Target, a UAS domain-containing protein from Mesangiospermae (possibly a single domain of it): MGHLTRAKLEASSLDKWLLINLQSTEEFSSHMLNRDTWANEAVAQTIRSNFIFWQVYQDTGEGRKVCTYYHLVSVPAILLIDPITGQKMRGWSGMVYPDSLLEDLMPYLEKGPKEHHAAQPQKRPRKVDQETSMVRQ

Starting minibinder: NVIKILRKYYRRILKAVREKGKGESIRQAVQLLIINALQAYKQYKGTPEEKEFIRKLKKEFERELRRLEQ

The predicted pose of the binder on its target:
């Protein structure tokens, strides 16, 4: 069981989104993220309390798997992952500052993965009924 | 729609902090105020107390805006 699989299981069991920080020691933007964003007290507290945070470097086996699976073209990348399905809900590339990141995370603080899935309507039965209701009047 | 309300206050309060030249510690405190309010909202979501909680939250954010614009 790989580190990504364990991170998804932990996130799913705690009903928290998975936040992946994919870094490179060779990219200046990764250094900027560490210095300015991940070290920011409001960001750190928010992530610690509300997400499962997993940091991985591009030049590791796990990092290469993440890059391939999510078709990443640049590093650093931040991925918000649904731990139940593995779907990428949101991504950020390059430098992201604290104000912007916190604003972008707000919807995911309101609803966890379980609530998100419960709120999604199932459309299969409506396909048949929808054709009937599409008739004007 | 609590997210739209919180985004509005987040942007307004951070704008006021920037325009008044407040330091980074005040900016971080405002960030945490908004984020913690959203976390607290989750406990009232879907309860009879939800509307009152939102009203109190708006009142607190309006007070903070007035304080920052002095």
């Amino acid at each position: 069981m790989g580190h990504l699989t364990r991170a998804k299981l932990e996130a799913s069991s705690l009903d928290k989104w998975l936040l992946i920080n994919l870094q490179s020691t060779e990219e200046f933007s990764s250094h900027m993220l560490n210095r300015d964003t991940w070290a920011n007290e409001a960001v750190a507290q928010t992530i610690r309390s509300n997400f499962i945070f997993w940091q991985v470097y591009q030049d590791t086996g796990e990092g290469r798997k993440v890059c391939t699976y999510y078709h990443l073209v640049s590093v650093p990348a931040i991925l918000l992952i649904d731990p139940i399905t593995g779907q990428k809900m949101r991504g950020w590339s390059g430098m992201v500052y604290p104000d912007s990141l916190l604003e972008d995370l707000m919807p995911y603080l309101e609803k966890g993965p379980k609530e998100h899935h419960a709120a999604q309507p199932q459309k299969r039965p409506r396909k048949v009924d929808q054709e009937t209701s599409m008739v004007r009047q | 729609n609590v997210i739209k309300i919180l985004r509005k206050y987040y942007r307004r309060i951070l704008k006021a902090v920037r325009e008044k030249g407040k330091g980074e510690s005040i900016r971080q405190a405002v960030q945490l105020l908004i984020i913690n309010a959203l976390q607290a909202y989750k406990q009232y979501k879907g309860t009879p107390e939800e509307k009152e909680f939102i009203r109190k939250l708006k009142k607190e954010f309006e007070r903070e805006l007035r304080r920052l614009e002095q």

Every structure and outcome below was computed, and none was confirmed in the laboratory.

## Mutant 1: I3V

I3, in the binder's first helix, rested against the target's M106, P107 and E110. Shortening it to valine was predicted to improve binding, and I3V became the current lead.

V3 kept all three neighbors. In the binder's second helix, E24 gained a hydrogen bond to target N40 and Q28 reached A42, while Q31 lost A42 and I35 lost T46 and L102. The smaller side chain may have let the binder settle differently, though these exchanges did not clearly explain the gain.

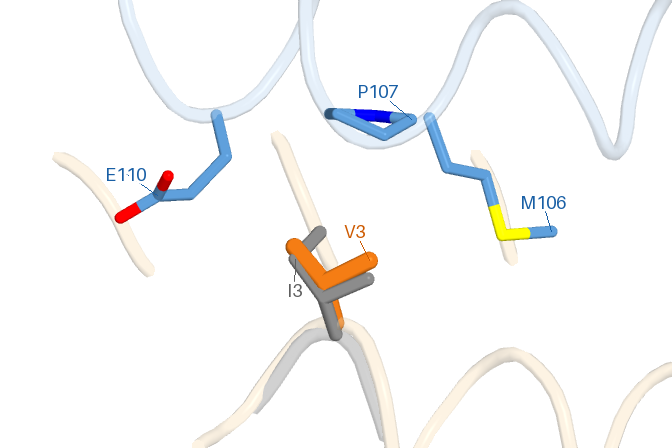
I3V beside target M106, P107 and E110, with the old side chain in gray, the new one in orange and target residues in blue. Throughout, dashed lines are the polar contacts of just the one model drawn; the text follows the consensus of the predictions, so the two can differ.

## Mutant 2: L38F

The binder's L38, in helix 2, lay against target M106, L109 and E110. With phenylalanine in its place, the design came out far behind the current lead in the prediction.

F38 retained M106 and L109 but not E110. Binder N36 and K42 formed hydrogen bonds to target Q45 and N50, but other contacts disappeared, including the E24 bond to target N40. The rigid ring probably fitted this site poorly and shifted the helix.

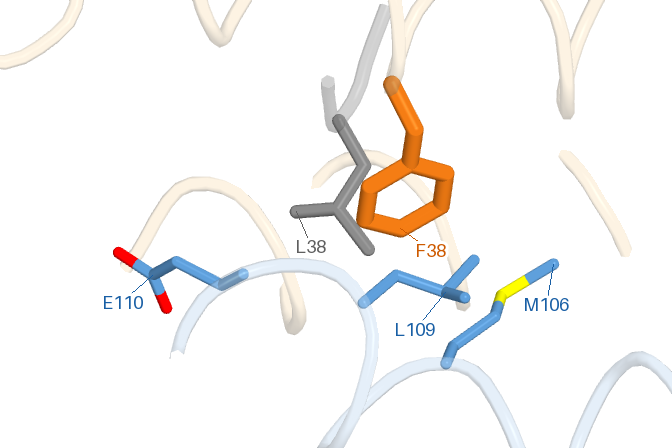
L38F with target M106, L109 and E110.

## Mutant 3: Q39A

Q39, the next residue along helix 2, formed a hydrogen bond with the target's N50. Cutting it back to alanine was predicted to impair binding severely.

The mutant could not be placed reliably on the target. Alanine can neither make that bond nor fill the space of a longer side chain, so it may have left this part of the interface unsupported.

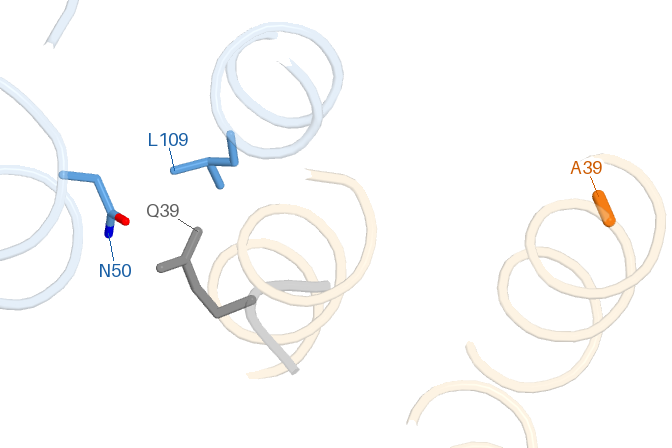
Q39A overlaid on the earlier design's pose, near target N50 and L109.

## Mutant 4: Q39E

Glutamate was tried next in place of the binder's Q39, the partner of target N50. This mutant was predicted to bind much worse than the current lead.

Its position on the target was uncertain. Glutamate has nearly the shape of glutamine, which points to charge as the problem: a carboxylate is costly to shield from water, and this face of the target is already acidic.

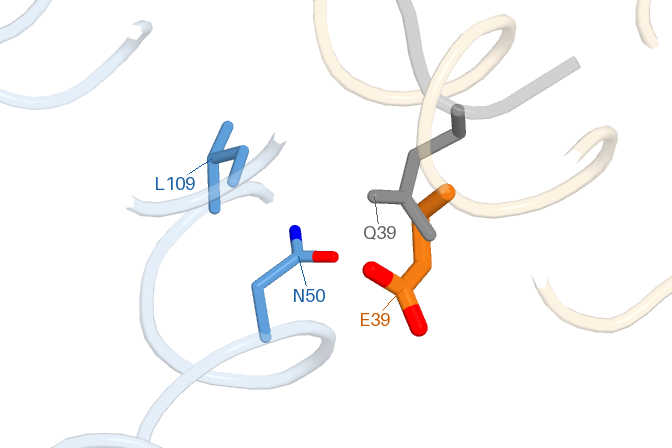
Q39E with target N50 and L109.

## Mutant 5: E60K

E60 sat in the binder's third helix and had no consistent contact with the target. Reversing its charge with lysine was predicted to diminish binding sharply.

No trustworthy complex emerged, and the contacts offered no explanation. One possibility is that E60 helped stabilize the binder's own fold, which is rich in lysine and arginine.

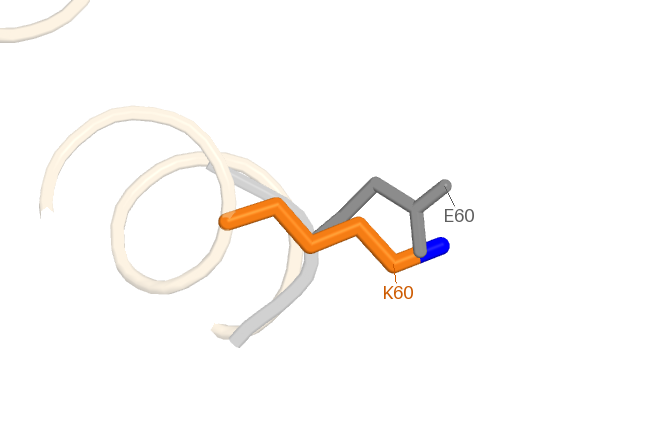
E60K overlaid on the earlier design's pose, with no target residue close enough to be drawn.

## Mutant 6: Q28P

In the current lead, Q28 of helix 2 touched the target's A42. The proline mutant fell far behind in the prediction.

It had no well-defined binding position. Proline lacks the backbone NH that a helix uses for hydrogen bonding, so it may have distorted the helix that supplies much of the interface.

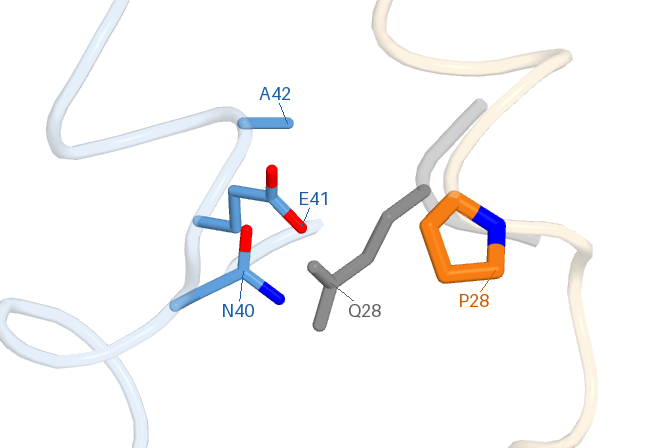
Q28P with target N40, E41 and A42.

## Mutant 7: E24K

The binder's E24, near the start of helix 2, was hydrogen-bonded to N40 in a target loop. A lysine here was predicted to impair binding heavily.

The modelled complex was too uncertain to interpret. Lysine cannot accept a hydrogen bond as glutamate does, and positive charge is generally unfavorable at the beginning of a helix. Either effect could have contributed.

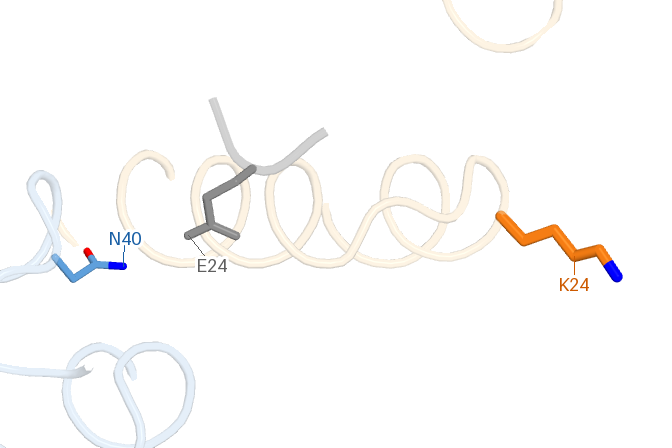
E24K overlaid on the earlier design's pose, near target N40.

## Mutant 8: L38M

Methionine, a flexible, unbranched hydrophobic residue, replaced the binder's L38 against target M106, L109 and E110. The mutant was predicted to bind far worse.

M38 still touched all three, and binder I35 regained target L102, but E24 and Q28 lost their contacts with N40 and A42. These modest changes did not readily explain so large a drop. Leucine's branched shape may have seated the helix more precisely.

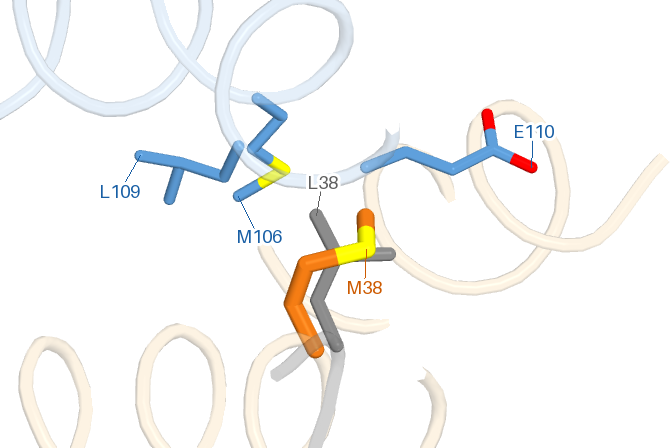
L38M with target M106, L109 and E110.

## Mutant 9: K45E

K45, in the binder loop after helix 2, formed salt bridges with target E110 and E115 and a hydrogen bond to the E110 backbone. Swapping it for glutamate was predicted to diminish binding greatly.

No dependable arrangement of the two proteins was found. The mutation removed the positive group behind all these interactions, and its negative charge was probably repelled by the two target glutamates.

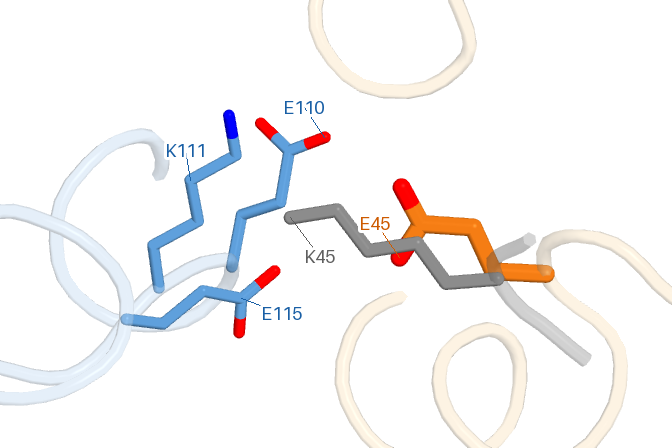
K45E with target E110, K111 and E115.

## Mutant 10: L38A

This mutation reduced the side chain of binder L38, which contacted target M106, L109 and E110, to a methyl group. The design came out well behind the current lead in the prediction.

How it would sit on the target was unclear. Alanine was probably too small to cover M106 and L109, leaving a gap in the hydrophobic part of the interface.

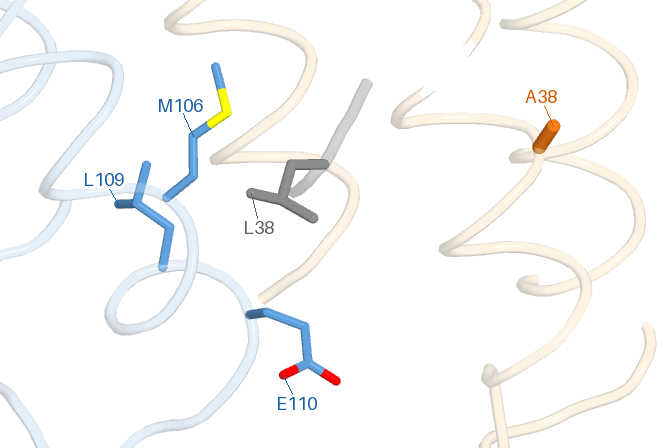
L38A overlaid on the earlier design's pose, near target M106, L109 and E110.

## Mutant 11: Q39M

The binder's Q39, with its hydrogen bond to target N50, was changed to methionine. Predicted binding was essentially unchanged, and the mutation was not carried forward.

M39 gave up the bond and leaned on target L109 instead. Binder Q31 regained A42, and K42 formed a hydrogen bond to the L109 backbone. The N50 bond was therefore replaceable. Together with the alanine and glutamate mutants, this suggested that the position needed a fairly long, uncharged side chain.

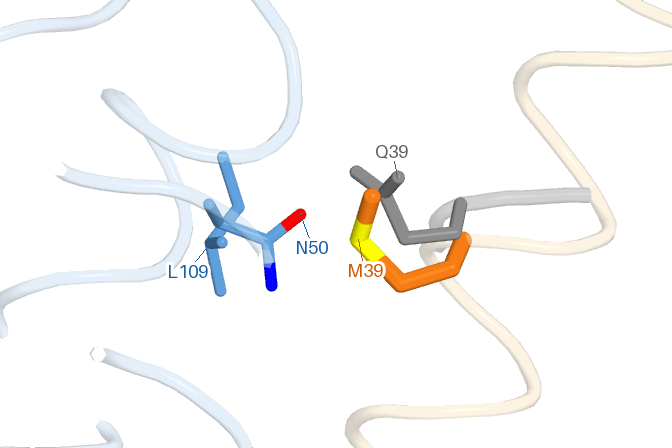
Q39M with target N50 and L109.

## Mutant 12: L38V

Valine, which is branched but shorter, was substituted for binder L38 beside target M106, L109 and E110. The change was predicted to impair binding substantially.

V38 reached only L109. Binder I35 picked up L102, but E24 and Q28 lost their target contacts and K45 lost its bond to the E110 backbone. Four hydrophobic replacements had now fared much worse, implying that the site required leucine's particular length and shape.

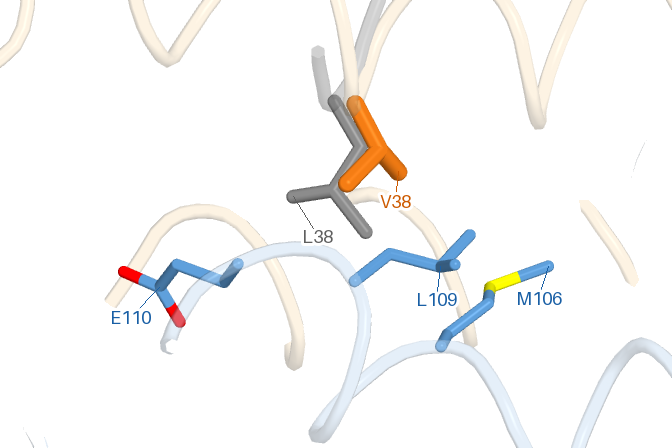
L38V with target M106, L109 and E110.

## Mutant 13: K45Y

Tyrosine took the place of K45, the binder loop residue paired with target E110 and E115. This mutant was predicted to bind much worse.

It did not settle into a credible complex. Tyrosine can donate a hydrogen bond but cannot form salt bridges. Since neutral and negative replacements both fared badly, lysine's positive charge was probably what mattered.

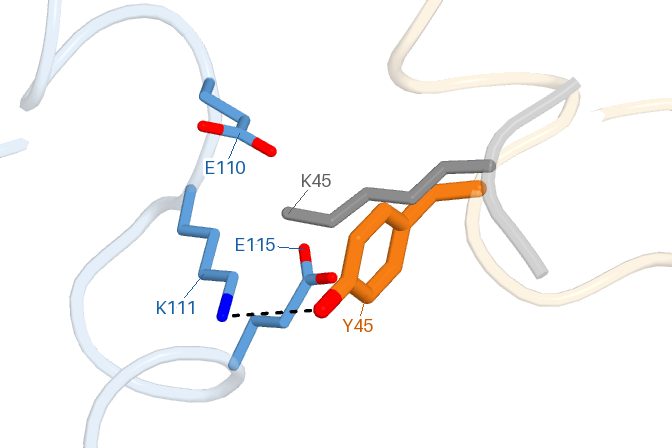
K45Y with target E110, K111 and E115.

## Mutant 14: R27I

R27, in the binder's helix 2, formed a salt bridge with target D99. The isoleucine mutant came out about level in the prediction, so the current lead was retained.

I27 only grazed D99, and binder L14 lost contact with it. However, binder R18 formed a new salt bridge with D99, and Q31 regained target A42. The second arginine probably compensated, suggesting that D99 could take its positive partner from either helix.

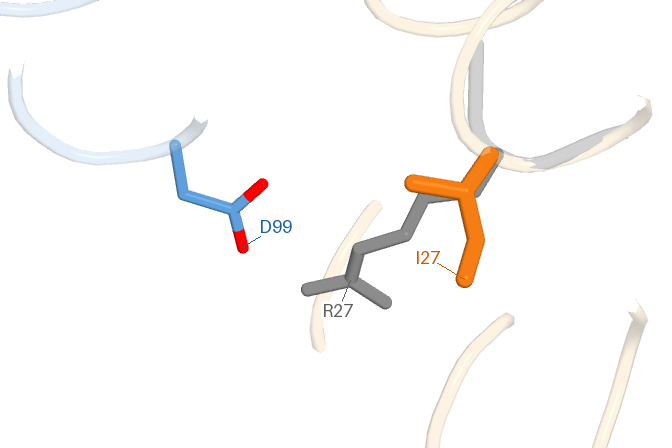
R27I with target D99.

## Mutant 15: L14Y

The binder's L14, in helix 1, also lay against target D99. Enlarging it to tyrosine was predicted to diminish binding markedly.

The mutant's placement was unreliable. The ring may have crowded D99, which binder Y10, R27 and Q31 already surrounded, or disturbed the packing between the binder's helices.

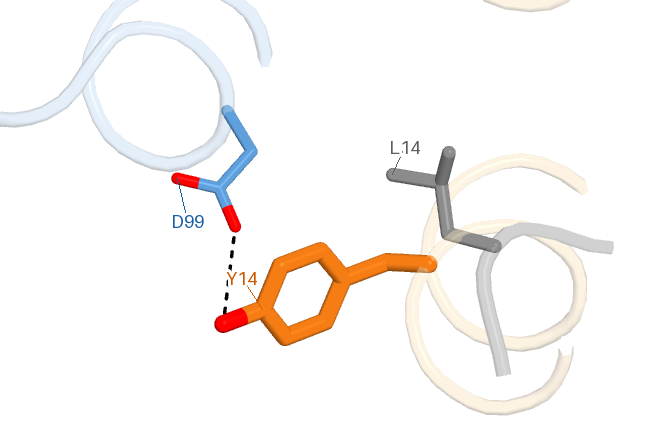
L14Y with target D99.

## Mutant 16: R11A

R11 of helix 1 lay along the target's E103 and formed a salt bridge with it. With alanine there, the design came out far behind in the prediction.

A11 made no lasting target contact. Binder Q31 regained A42, but E24, Q28 and L38 lost N40, A42 and E110, respectively. Binder R7 also paired with E103, yet one arginine apparently was not enough to hold the interface in the same position.

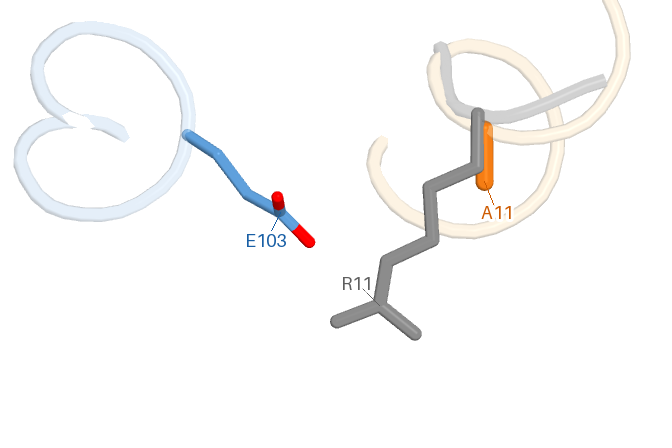
R11A with target E103.

## Mutant 17: L6V

L6, in the binder's helix 1, only brushed the target's M106. Changing it to valine was predicted to boost binding, and this mutant, which also carried I3V, became the current lead.

Although smaller, V6 made firmer contact with M106. Binder I35 also recovered target T46, and K42 came to rest against E110. As at position 3, a compact side chain may have allowed a closer fit around M106.

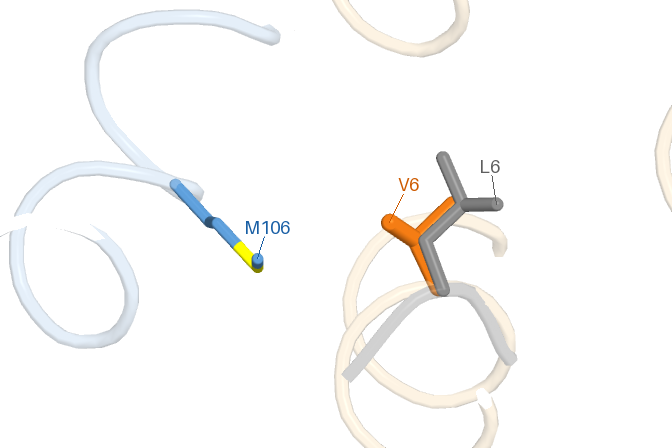
L6V with target M106.

## Mutant 18: R7Y

The binder's R7, next to the new valine, touched target E103 and M106 and formed a salt bridge with E103. Tyrosine at this position was predicted to impair binding severely.

No convincing binding position remained. The ring could in principle cover M106, but it could not balance the charge of E103. As with R11A, losing an arginine from that glutamate was the likely cause, perhaps compounded by the ring's bulk.

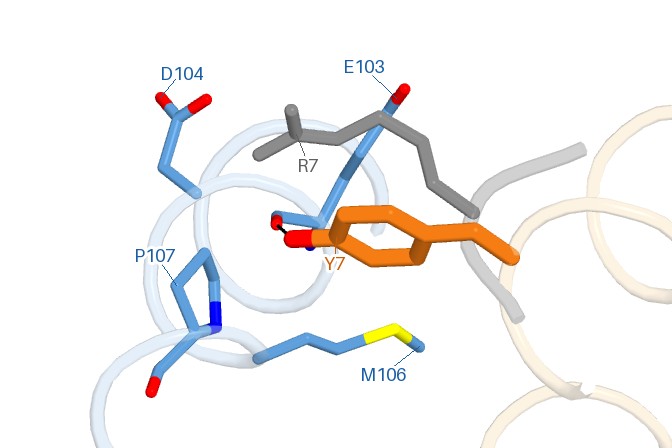
R7Y with target E103, D104, M106 and P107.

## Mutant 19: K42Y

In the current lead, K42 of helix 2 rested against target E110. Its tyrosine mutant was predicted to bind far worse.

The complex was again poorly defined. K42 had shown no salt bridge, so its contacts explained little. A flexible, positive side chain may simply have suited this acidic area better than a rigid ring.

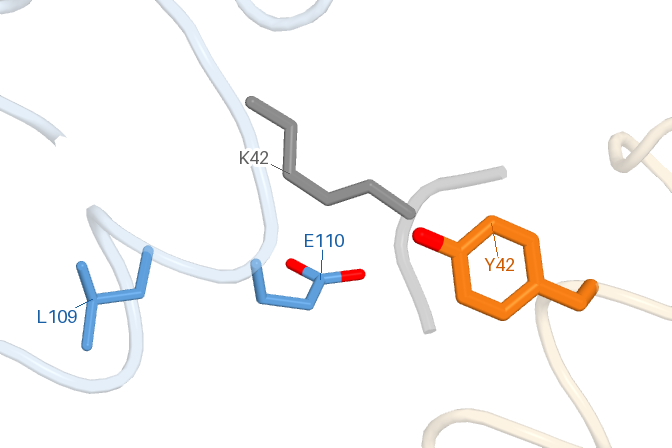
K42Y overlaid on the earlier design's pose, near target L109 and E110.

## What the predictions favor

The best design carried I3V and L6V. It was predicted to bind far better than the starting minibinder, with a confidently modelled interface.

Final sequence: NVVKIVRKYYRRILKAVREKGKGESIRQAVQLLIINALQAYKQYKGTPEEKEFIRKLKKEFERELRRLEQ

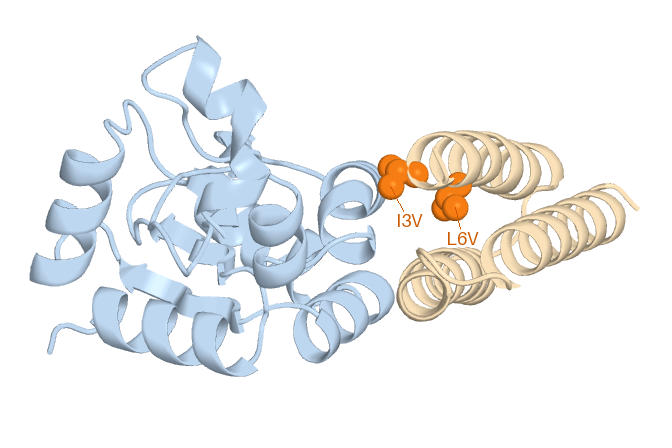
The final complex, with the target in pale blue, the binder in pale orange and the side chains that differ from the start as orange spheres.

The predictions favored a close hydrophobic fit around the target's M106 and L109. On the binder, that meant compact valines at positions 3 and 6 and specifically leucine at 38. Binder Y10, Q31, L32, I35 and Y41 also contributed to the modelled interface, but no alternatives were tried there.

The target's acidic residues favored positive partners: binder R7 and R11 for E103, and K45 for E110 and E115, with K42 alongside. Target D99 could pair with either R27 or R18. Binder position 39 accepted glutamine or methionine, both long and uncharged.

The predictions argued against aromatic replacements at binder positions 7, 14, 38, 42 and 45, negative charge at 39 or 45, alanine at 11, 38 or 39, and proline at 28. They also favored keeping the binder's glutamates at 24 and 60 over lysine, so even this acidic target did not reward positive charge everywhere.